The target is the Stress responsive A/B Barrel Domain from Actinomycetes.

Target sequence: MTQITHVVLVAWKNGHETADARVGPALRELGRSVPGIVSLVEGRSSSPEGKEDGYDYGFVITFKDASARDAYLPHPHHQVVAGMIGDHAERVLVFDV

Starting nanobody binder, numbered sequentially along the chain: QVQLQESGGGLEQAGDSLRLSCAASGLTFNVYLPGWFRQAPGKEREFVAYIRVSNGRTYYTNSVKGRFTISRDNAKNTVYLQMNSLKPEDTAVYYCARIGIRETGGDIKIIIYWGQGTQVTVSS

In silico complex, binder last:
Amino acid sequence: MTQITHVVLVAWKNGHETADARVGPALRELGRSVPGIVSLVEGRSSSPEGKEDGYDYGFVITFKDASARDAYLPHPHHQVVAGMIGDHAERVLVFDV
Amino acid sequence: QVQLQESGGGLEQAGDSLRLSCAASGLTFNVYLPGWFRQAPGKEREFVAYIRVSNGRTYYTNSVKGRFTISRDNAKNTVYLQMNSLKPEDTAVYYCARIGIRETGGDIKIIIYWGQGTQVTVSS
Repeated sequence: MTQITHVVLVAWKNGHETADARVGPALRELGRSVPGIVSLVEGRSSSPEGKEDGYDYGFVITFKDASARDAYLPHPHHQVVAGMIGDHAERVLVFDV
Repeated sequence: QVQLQESGGGLEQAGDSLRLSCAASGLTFNVYLPGWFRQAPGKEREFVAYIRVSNGRTYYTNSVKGRFTISRDNAKNTVYLQMNSLKPEDTAVYYCARIGIRETGGDIKIIIYWGQGTQVTVSS
């Protein structure tokens, strides 16, 4: 079984730059409540390279396998947090490897 | 005290329509995602439909797309599931849900309140 690394980058709307104060804790709760999540890391960029391209925030979820990632997508806890992000986000980029 | 009351379940023939209702009272948390789930005998409860409060966007499991419609009436704090073109595989107990967060002292908890469920049976 191959683990899935789910990478999400978020650019907040103008005036919503502190959204991570609520989204971060909600993501950490999500990481504890959804089966098949191996790890979850979230935060603002700490890169010194300045290549964020306007993305302010991101999180990375490691799933035990693709089945776990697929079950996560409709999960009600995920949908709540996705809604919180969508209320505050101008752009969201998703990349799974 | 939160209470969810489902209604509208029953016995139908394949191809018929049915409308489920779920009225809520006593909600004390930020509801983001009213929705419907269902559970067939011997199976796990599965997602059927959500409607996002902030923008009205709807979301459906693949097997019901084009046949079921979720909607809400904010004045009555009520969520509906219009079920058209019913099939025998739609037979299940249908649960309404209110999904959101509660924030206390910087802590955030994801909260799901469930209704008691209403039986929908579709015969061929």

All structures and binding effects described here are computed, not measured.

## Mutant 1

Binder Asn30, in CDR1, only grazes target Arg22. What does Asn30→Ser do?

The edit is predicted to be neutral. Serine makes no lasting contact, and there was probably little to lose. The starting design remains the baseline, the best so far, on which each mutant is built.

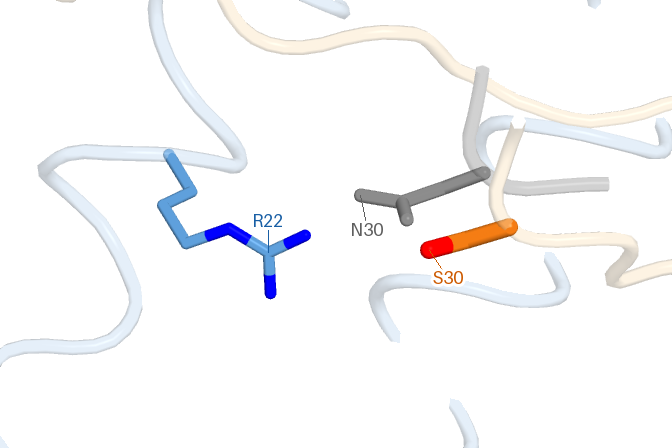
Asn30→Ser beside Arg22, with the old side chain gray, the new one orange and target residues blue. Throughout, dashed lines are the polar contacts of just the one model drawn; a bond that most other predictions lack is treated as absent in the text.

## Mutant 2

In the binder's CDR3, Ile101 rests on target Met84, and Ile110 on target Glu29, Leu30, His77 and Val80. How does Ile101→Leu + Ile110→Val fare?

It is predicted to bind worse, with no reliable pose. Valine may be too short to span those helical residues, but the edits cannot be separated.

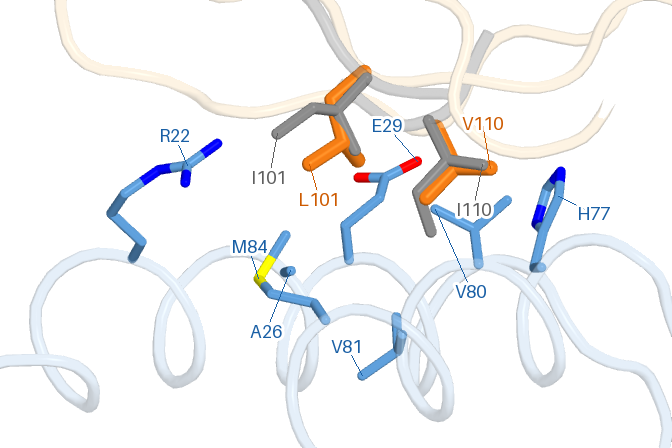
Ile101→Leu + Ile110→Val near target Glu29, His77, Val80 and Met84.

## Mutant 3

Binder Leu33, in CDR1, lies against target Gln79, while CDR3's Ile112 meets target Pro76 and His77. What follows from Leu33→Tyr + Ile112→Trp?

Predicted affinity is much lower, and the binder's placement becomes uncertain. Either large ring could crowd the target helix.

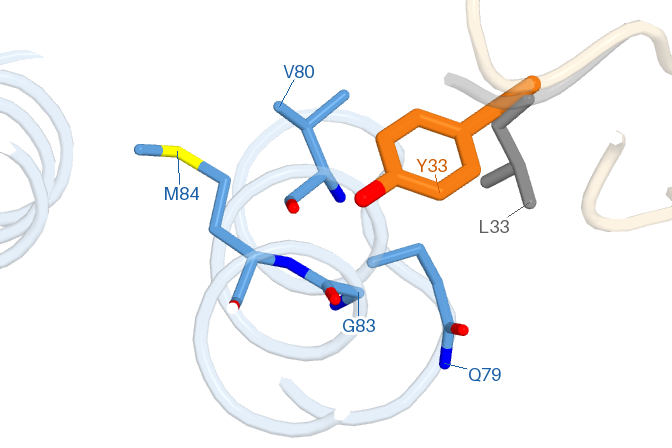
Leu33→Tyr, laid onto the earlier design's pose, near target Gln79, Val80 and Met84.

## Mutant 4

Binder Tyr32, in CDR1, shares target Met84 with Ile101. What is the effect of Tyr32→Arg + Ile101→Val?

The predicted effect is positive, and both edits enter the baseline. Arg32 keeps the Met84 contact and forms a salt bridge with target Asp87, although it sits near the like charge of target Arg22. Val101 only brushes target Val80 and Met84, and binder Leu33 now reaches Val80. The salt bridge is a plausible cause, but neither edit is tested alone.

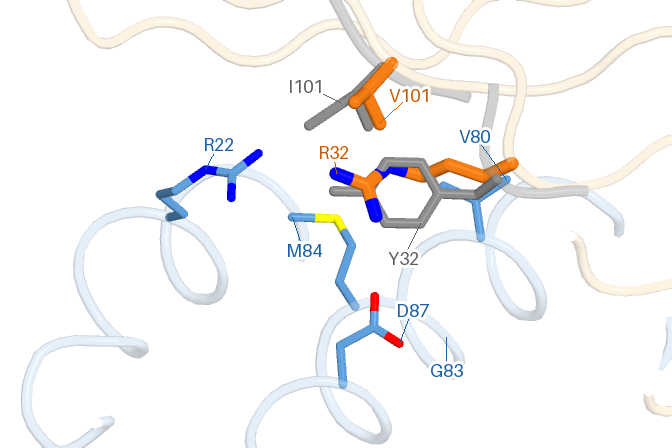
Tyr32→Arg + Ile101→Val among target Arg22, Val80, Met84 and Asp87.

## Mutant 5

Binder Leu33 covers target Gln79 and Val80. CDR2's Tyr50 hydrogen-bonds to the backbone of target Pro74 and leans on Pro76 and Gln79. What about Leu33→Gln + Tyr50→Leu?

The pair is predicted to impair binding severely, and no dependable pose emerges. Glutamine is a polar partner for the nonpolar Val80, and leucine cannot make tyrosine's hydrogen bond, so either could be responsible.

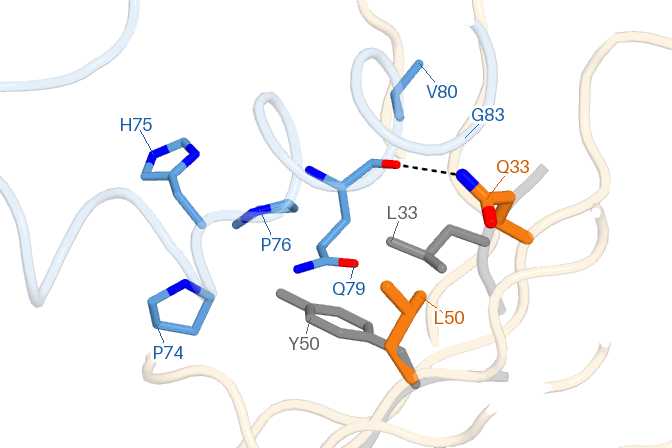
Leu33→Gln + Tyr50→Leu facing target Pro74, Pro76, Gln79 and Val80.

## Mutant 6

Tyr50 bonds to target Pro74, while Tyr59, also in the binder's CDR2, hardly reaches target Gln79. How does Tyr50→Arg + Tyr59→Trp compare?

This mutant is predicted to bind far worse, and its pose is unresolved. Arginine can donate hydrogen bonds, but may pack less well than tyrosine's ring. Tryptophan's share is unknown.

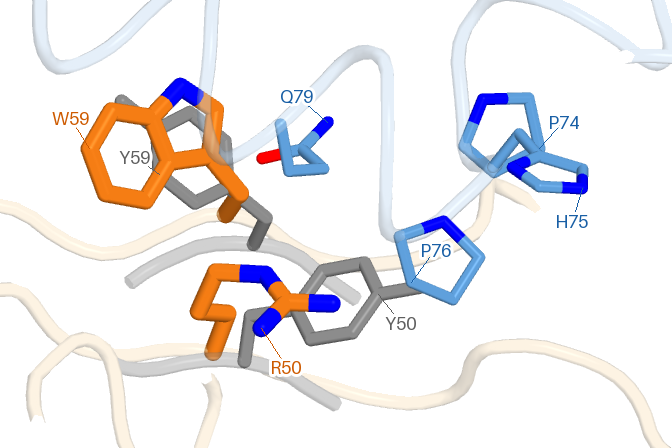
Tyr50→Arg + Tyr59→Trp near target Pro74, Pro76 and Gln79.

## Mutant 7

The binder's Gly100, in CDR3, skims target Val80, and its Tyr50 spans target Pro74, Pro76 and Gln79. What comes of Tyr50→His + Gly100→Ala?

The combination is predicted to be strongly deleterious, with no trustworthy placement. Histidine may fall short of the Pro74 backbone, or alanine's methyl group may disturb CDR3.

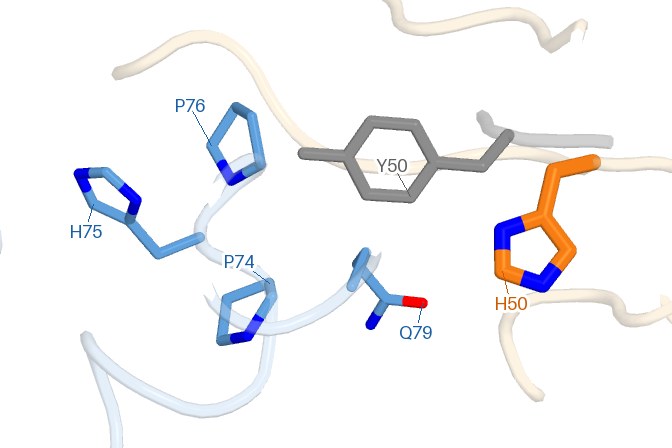
Tyr50→His beside target Pro74, His75, Pro76 and Gln79.

## Mutant 8

Binder Ile99, in CDR3, sits against target Pro76 and Val80. What does Ile99→Phe change?

Predicted affinity is lower. Phenylalanine keeps both contacts, but binder Arg52 loses its hydrogen bonds to target Gln79, and binder Ile112 leaves Pro76. With these neighbors, the ring seems to shift the surrounding interface.

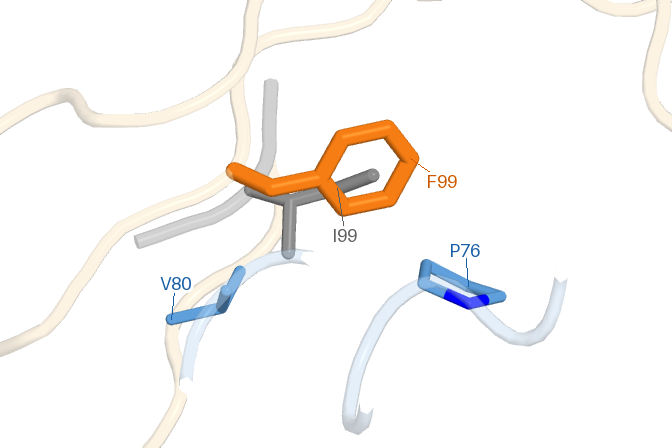
Ile99→Phe against target Pro76 and Val80.

## Mutant 9

Arg52, in the binder's CDR2, hydrogen-bonds to both the side chain and backbone of target Gln79 and lies over Gly83. What happens with Arg52→Thr?

It is predicted to impair binding, leaving the pose in doubt. Threonine probably lacks the reach and the multiple donors to hold Gln79 this way.

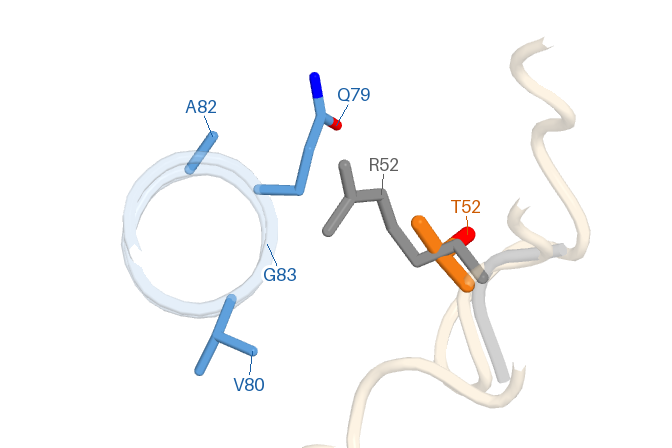
Arg52→Thr near target Gln79, Val80, Ala82 and Gly83.

## Mutant 10

Binder Tyr50 bonds to target Pro74, and Tyr59 lightly touches target Gln79. How does Tyr50→Trp + Tyr59→Phe turn out?

The predicted effect is negative, and no convincing pose is found. Both positions stay aromatic, but tryptophan's donor lies elsewhere than tyrosine's hydroxyl and may miss Pro74. Phe59 could also contribute.

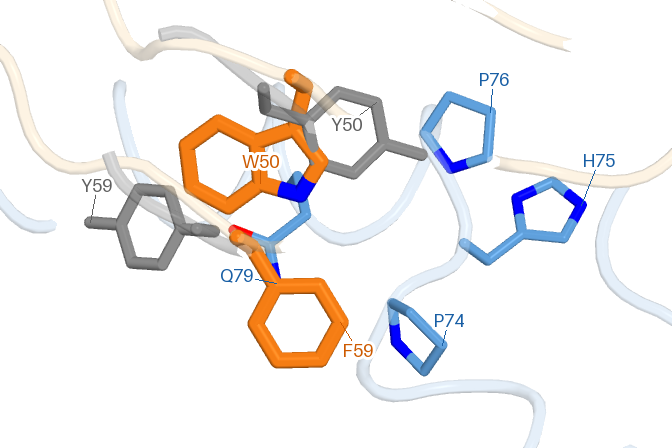
Tyr50→Trp + Tyr59→Phe beside target Pro74, Pro76 and Gln79.

## Mutant 11

Binder Leu33 contacts target Gln79 and Val80, while CDR3's Lys109 has only slight contact with target Glu29. What does Leu33→Asn + Lys109→Tyr bring?

Predicted affinity is far lower, and the modelled arrangement is unreliable. Asparagine gives up nonpolar packing, and tyrosine removes a positive charge near Glu29. Either loss may matter.

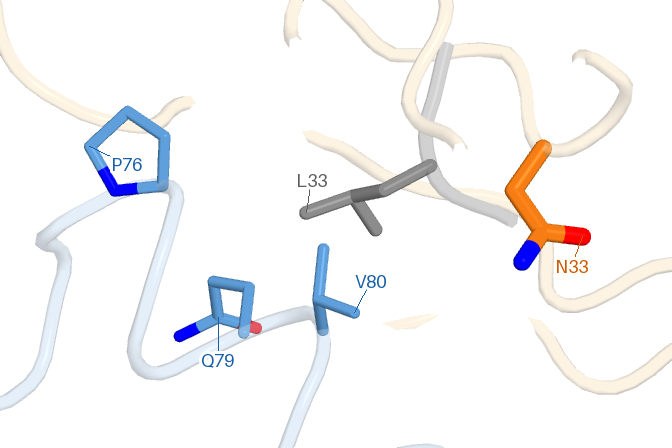
Leu33→Asn near target Pro76, Gln79 and Val80.

## Mutant 12

With binder Leu33 resting on target Gln79 and Val80, what does Leu33→Trp do by itself?

It is predicted to bind much worse, with no clear pose. Tryptophan is hydrophobic too, which suggests that size and shape limit what fits here.

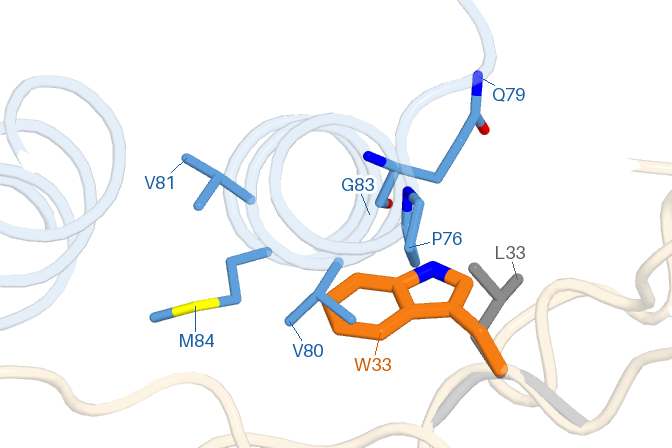
Leu33→Trp, laid onto the earlier design's pose, near target Pro76, Gln79, Val80 and Met84.

## Mutant 13

In the current baseline, binder Ile110 touches target Glu29 and His77. What is expected of Ile110→Leu?

The edit is predicted to improve binding greatly, and it joins the baseline. Leucine keeps both contacts and adds target Leu30 and Val81. It is the same size as isoleucine but branches farther from the backbone, which likely lets it settle into the nonpolar space between the helices.

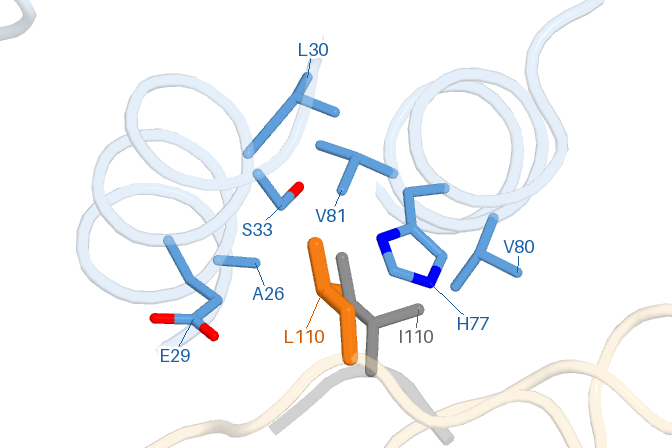
Ile110→Leu among target Glu29, Leu30, His77 and Val81.

## Mutant 14

Binder Tyr50 engages target Pro74, Pro76 and Gln79, and CDR3's Ile108 lies on target Arg22, Pro25 and Ala26. What results from Tyr50→Gln + Ile108→Val?

The predicted effect is strongly negative. Gln50 merely grazes Gln79, and Val108 loses Arg22. Binder Phe47 also leaves Pro74, and Arg52 loses its bonds to Gln79. Tyr50 may support its neighbors, though the two edits are confounded.

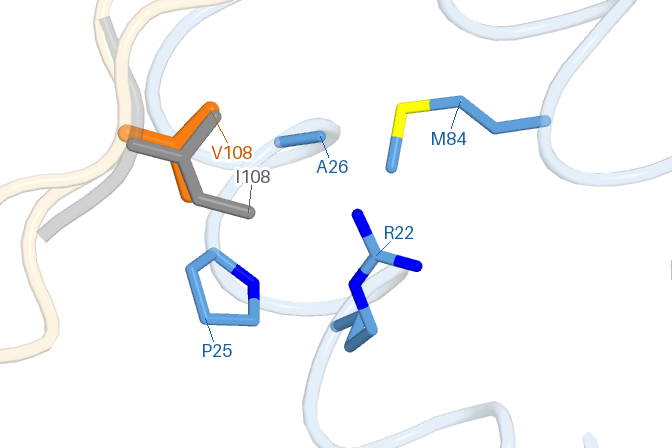
Ile108→Val near target Arg22, Pro25 and Ala26.

## Mutant 15

Binder Leu33 meets target Gln79 and Val80, and Tyr50 bonds to target Pro74. Where does Leu33→Ile + Tyr50→Glu lead?

The pair is predicted to be highly deleterious, and the pose is undetermined. Charged glutamate cannot donate a hydrogen bond to a backbone carbonyl, and isoleucine's earlier branch may fit less well. Neither effect is isolated.

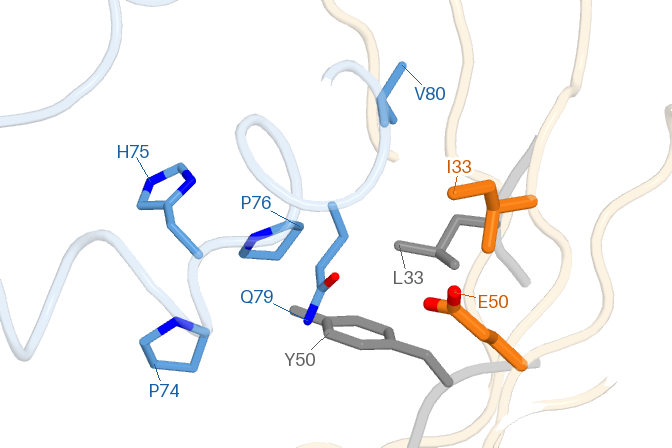
Leu33→Ile + Tyr50→Glu facing target Pro74, Pro76, Gln79 and Val80.

## Mutant 16

Binder Ile112 now leans on target Pro76. How does Ile112→Asp affect binding?

This mutant is predicted to bind worse. Aspartate packs against target His77 and hydrogen-bonds to it, and binder Leu110 gains target Val80, but positions 112 and 50 both lose Pro76. The new bond may not repay that lost packing and the cost of partly burying a charge.

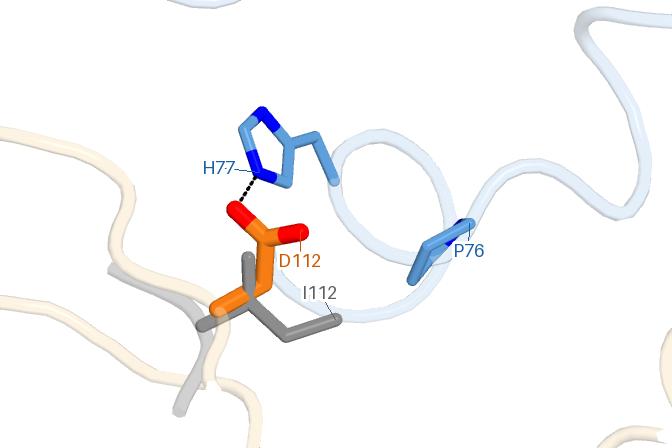
Ile112→Asp beside target Pro76 and His77.

## Mutant 17

Binder Gly100 makes only faint contact with target Val80. What does Gly100→Ser do?

It is predicted to impair binding sharply. Serine finds no steady partner, binder Arg32 loses target Met84 and Asp87, and binder Ile108 loses target Arg22. These indirect losses suggest that glycine allows a loop shape or close fit that a side chain disrupts.

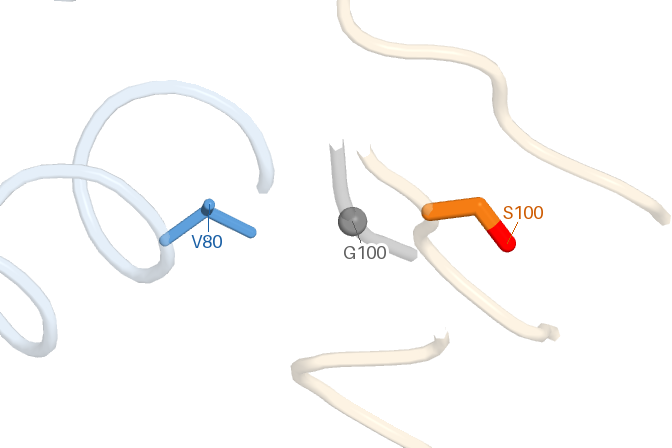
Gly100→Ser near target Val80.

## Mutant 18

Binder Arg52 holds target Gln79 and covers Gly83, while Ile108 touches target Arg22, Pro25 and Ala26. How does Arg52→Lys + Ile108→Val perform?

Predicted affinity is lower. Lys52 loses the Gln79 bonds and just brushes target Gly83 and Asp87, Val108 loses Arg22, and binder Ser54 no longer bonds to Asp87. Positive charge alone apparently cannot reproduce arginine's hydrogen bonds, though valine may share the cost.

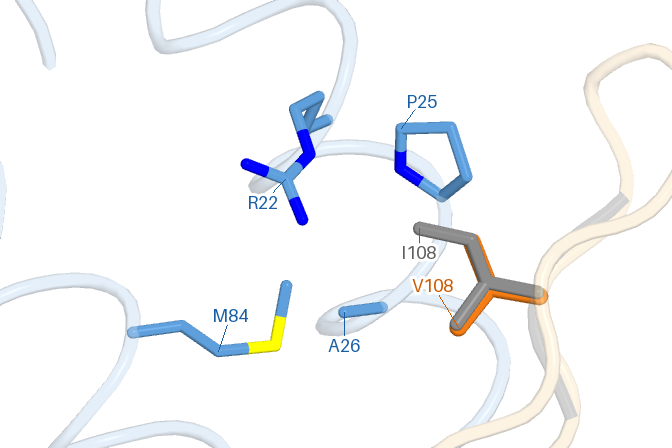
Ile108→Val alongside target Arg22, Pro25, Ala26 and Met84.

## Mutant 19

Binder Ile99 contacts target Pro76 and Val80, and Ile112 also rests on Pro76. What is the result of Ile99→Phe + Ile112→Thr?

The pair is predicted to be beneficial and becomes the baseline. Phe99 lies on Pro76, while Thr112 hydrogen-bonds to target His77 without adding a charge. Phenylalanine was unfavorable in an earlier baseline, so the smaller threonine may make room for it. However, threonine is never tested alone, and Leu110 has arrived in between.

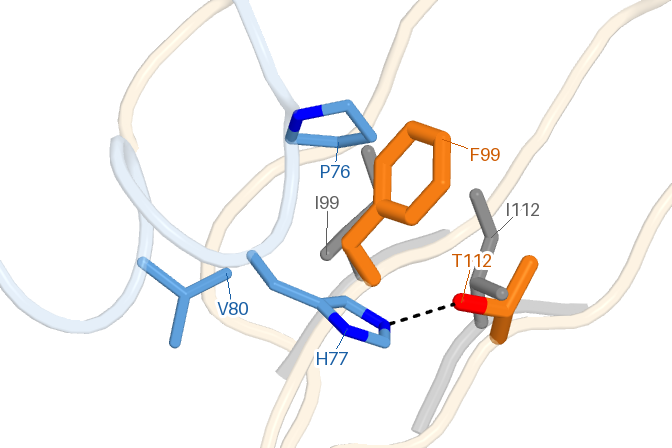
Ile99→Phe + Ile112→Thr near target Pro76, His77 and Val80.

## What the predictions favor

Mutant 19 is the best design overall and is predicted to bind far better than the start. It carries Tyr32→Arg + Ile99→Phe + Ile101→Val + Ile110→Leu + Ile112→Thr.

Final sequence: QVQLQESGGGLEQAGDSLRLSCAASGLTFNVRLPGWFRQAPGKEREFVAYIRVSNGRTYYTNSVKGRFTISRDNAKNTVYLQMNSLKPEDTAVYYCARFGVRETGGDIKLITYWGQGTQVTVSS

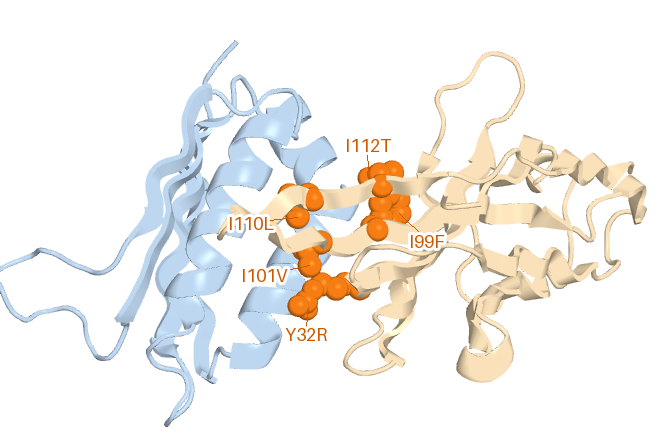
The final complex, with the target pale blue, the binder pale orange and side chains that differ from the start as orange spheres.

The predictions favor closely fitted nonpolar side chains against the target's helices. The clearest case is binder Leu110, against target Glu29, Leu30, His77 and Val81. Binder Leu33 covers target Pro76, Gln79 and Val80, binder Phe37 and Phe99 also rest on Pro76, and binder Ile108 lies on target Arg22, Pro25 and Ala26.

Around this packing, they favor precisely placed polar groups. Binder Tyr50 bonds to the backbone of target Pro74, and binder Arg52 to target Gln79. Binder Arg32 and Ser54 engage target Asp87, binder Glu103 pairs with target Arg22, and the uncharged binder Thr112, accompanied by Phe99, bonds to target His77.

Edits to avoid in the binder include tryptophan at 33, threonine at 52, serine at 100 and aspartate at 112. Every mutant replacing Leu33, Tyr50, Arg52 or Gly100 is predicted to bind worse, so the predictions favor keeping all four, although many of those mutants, including all at Tyr50, carry a second edit.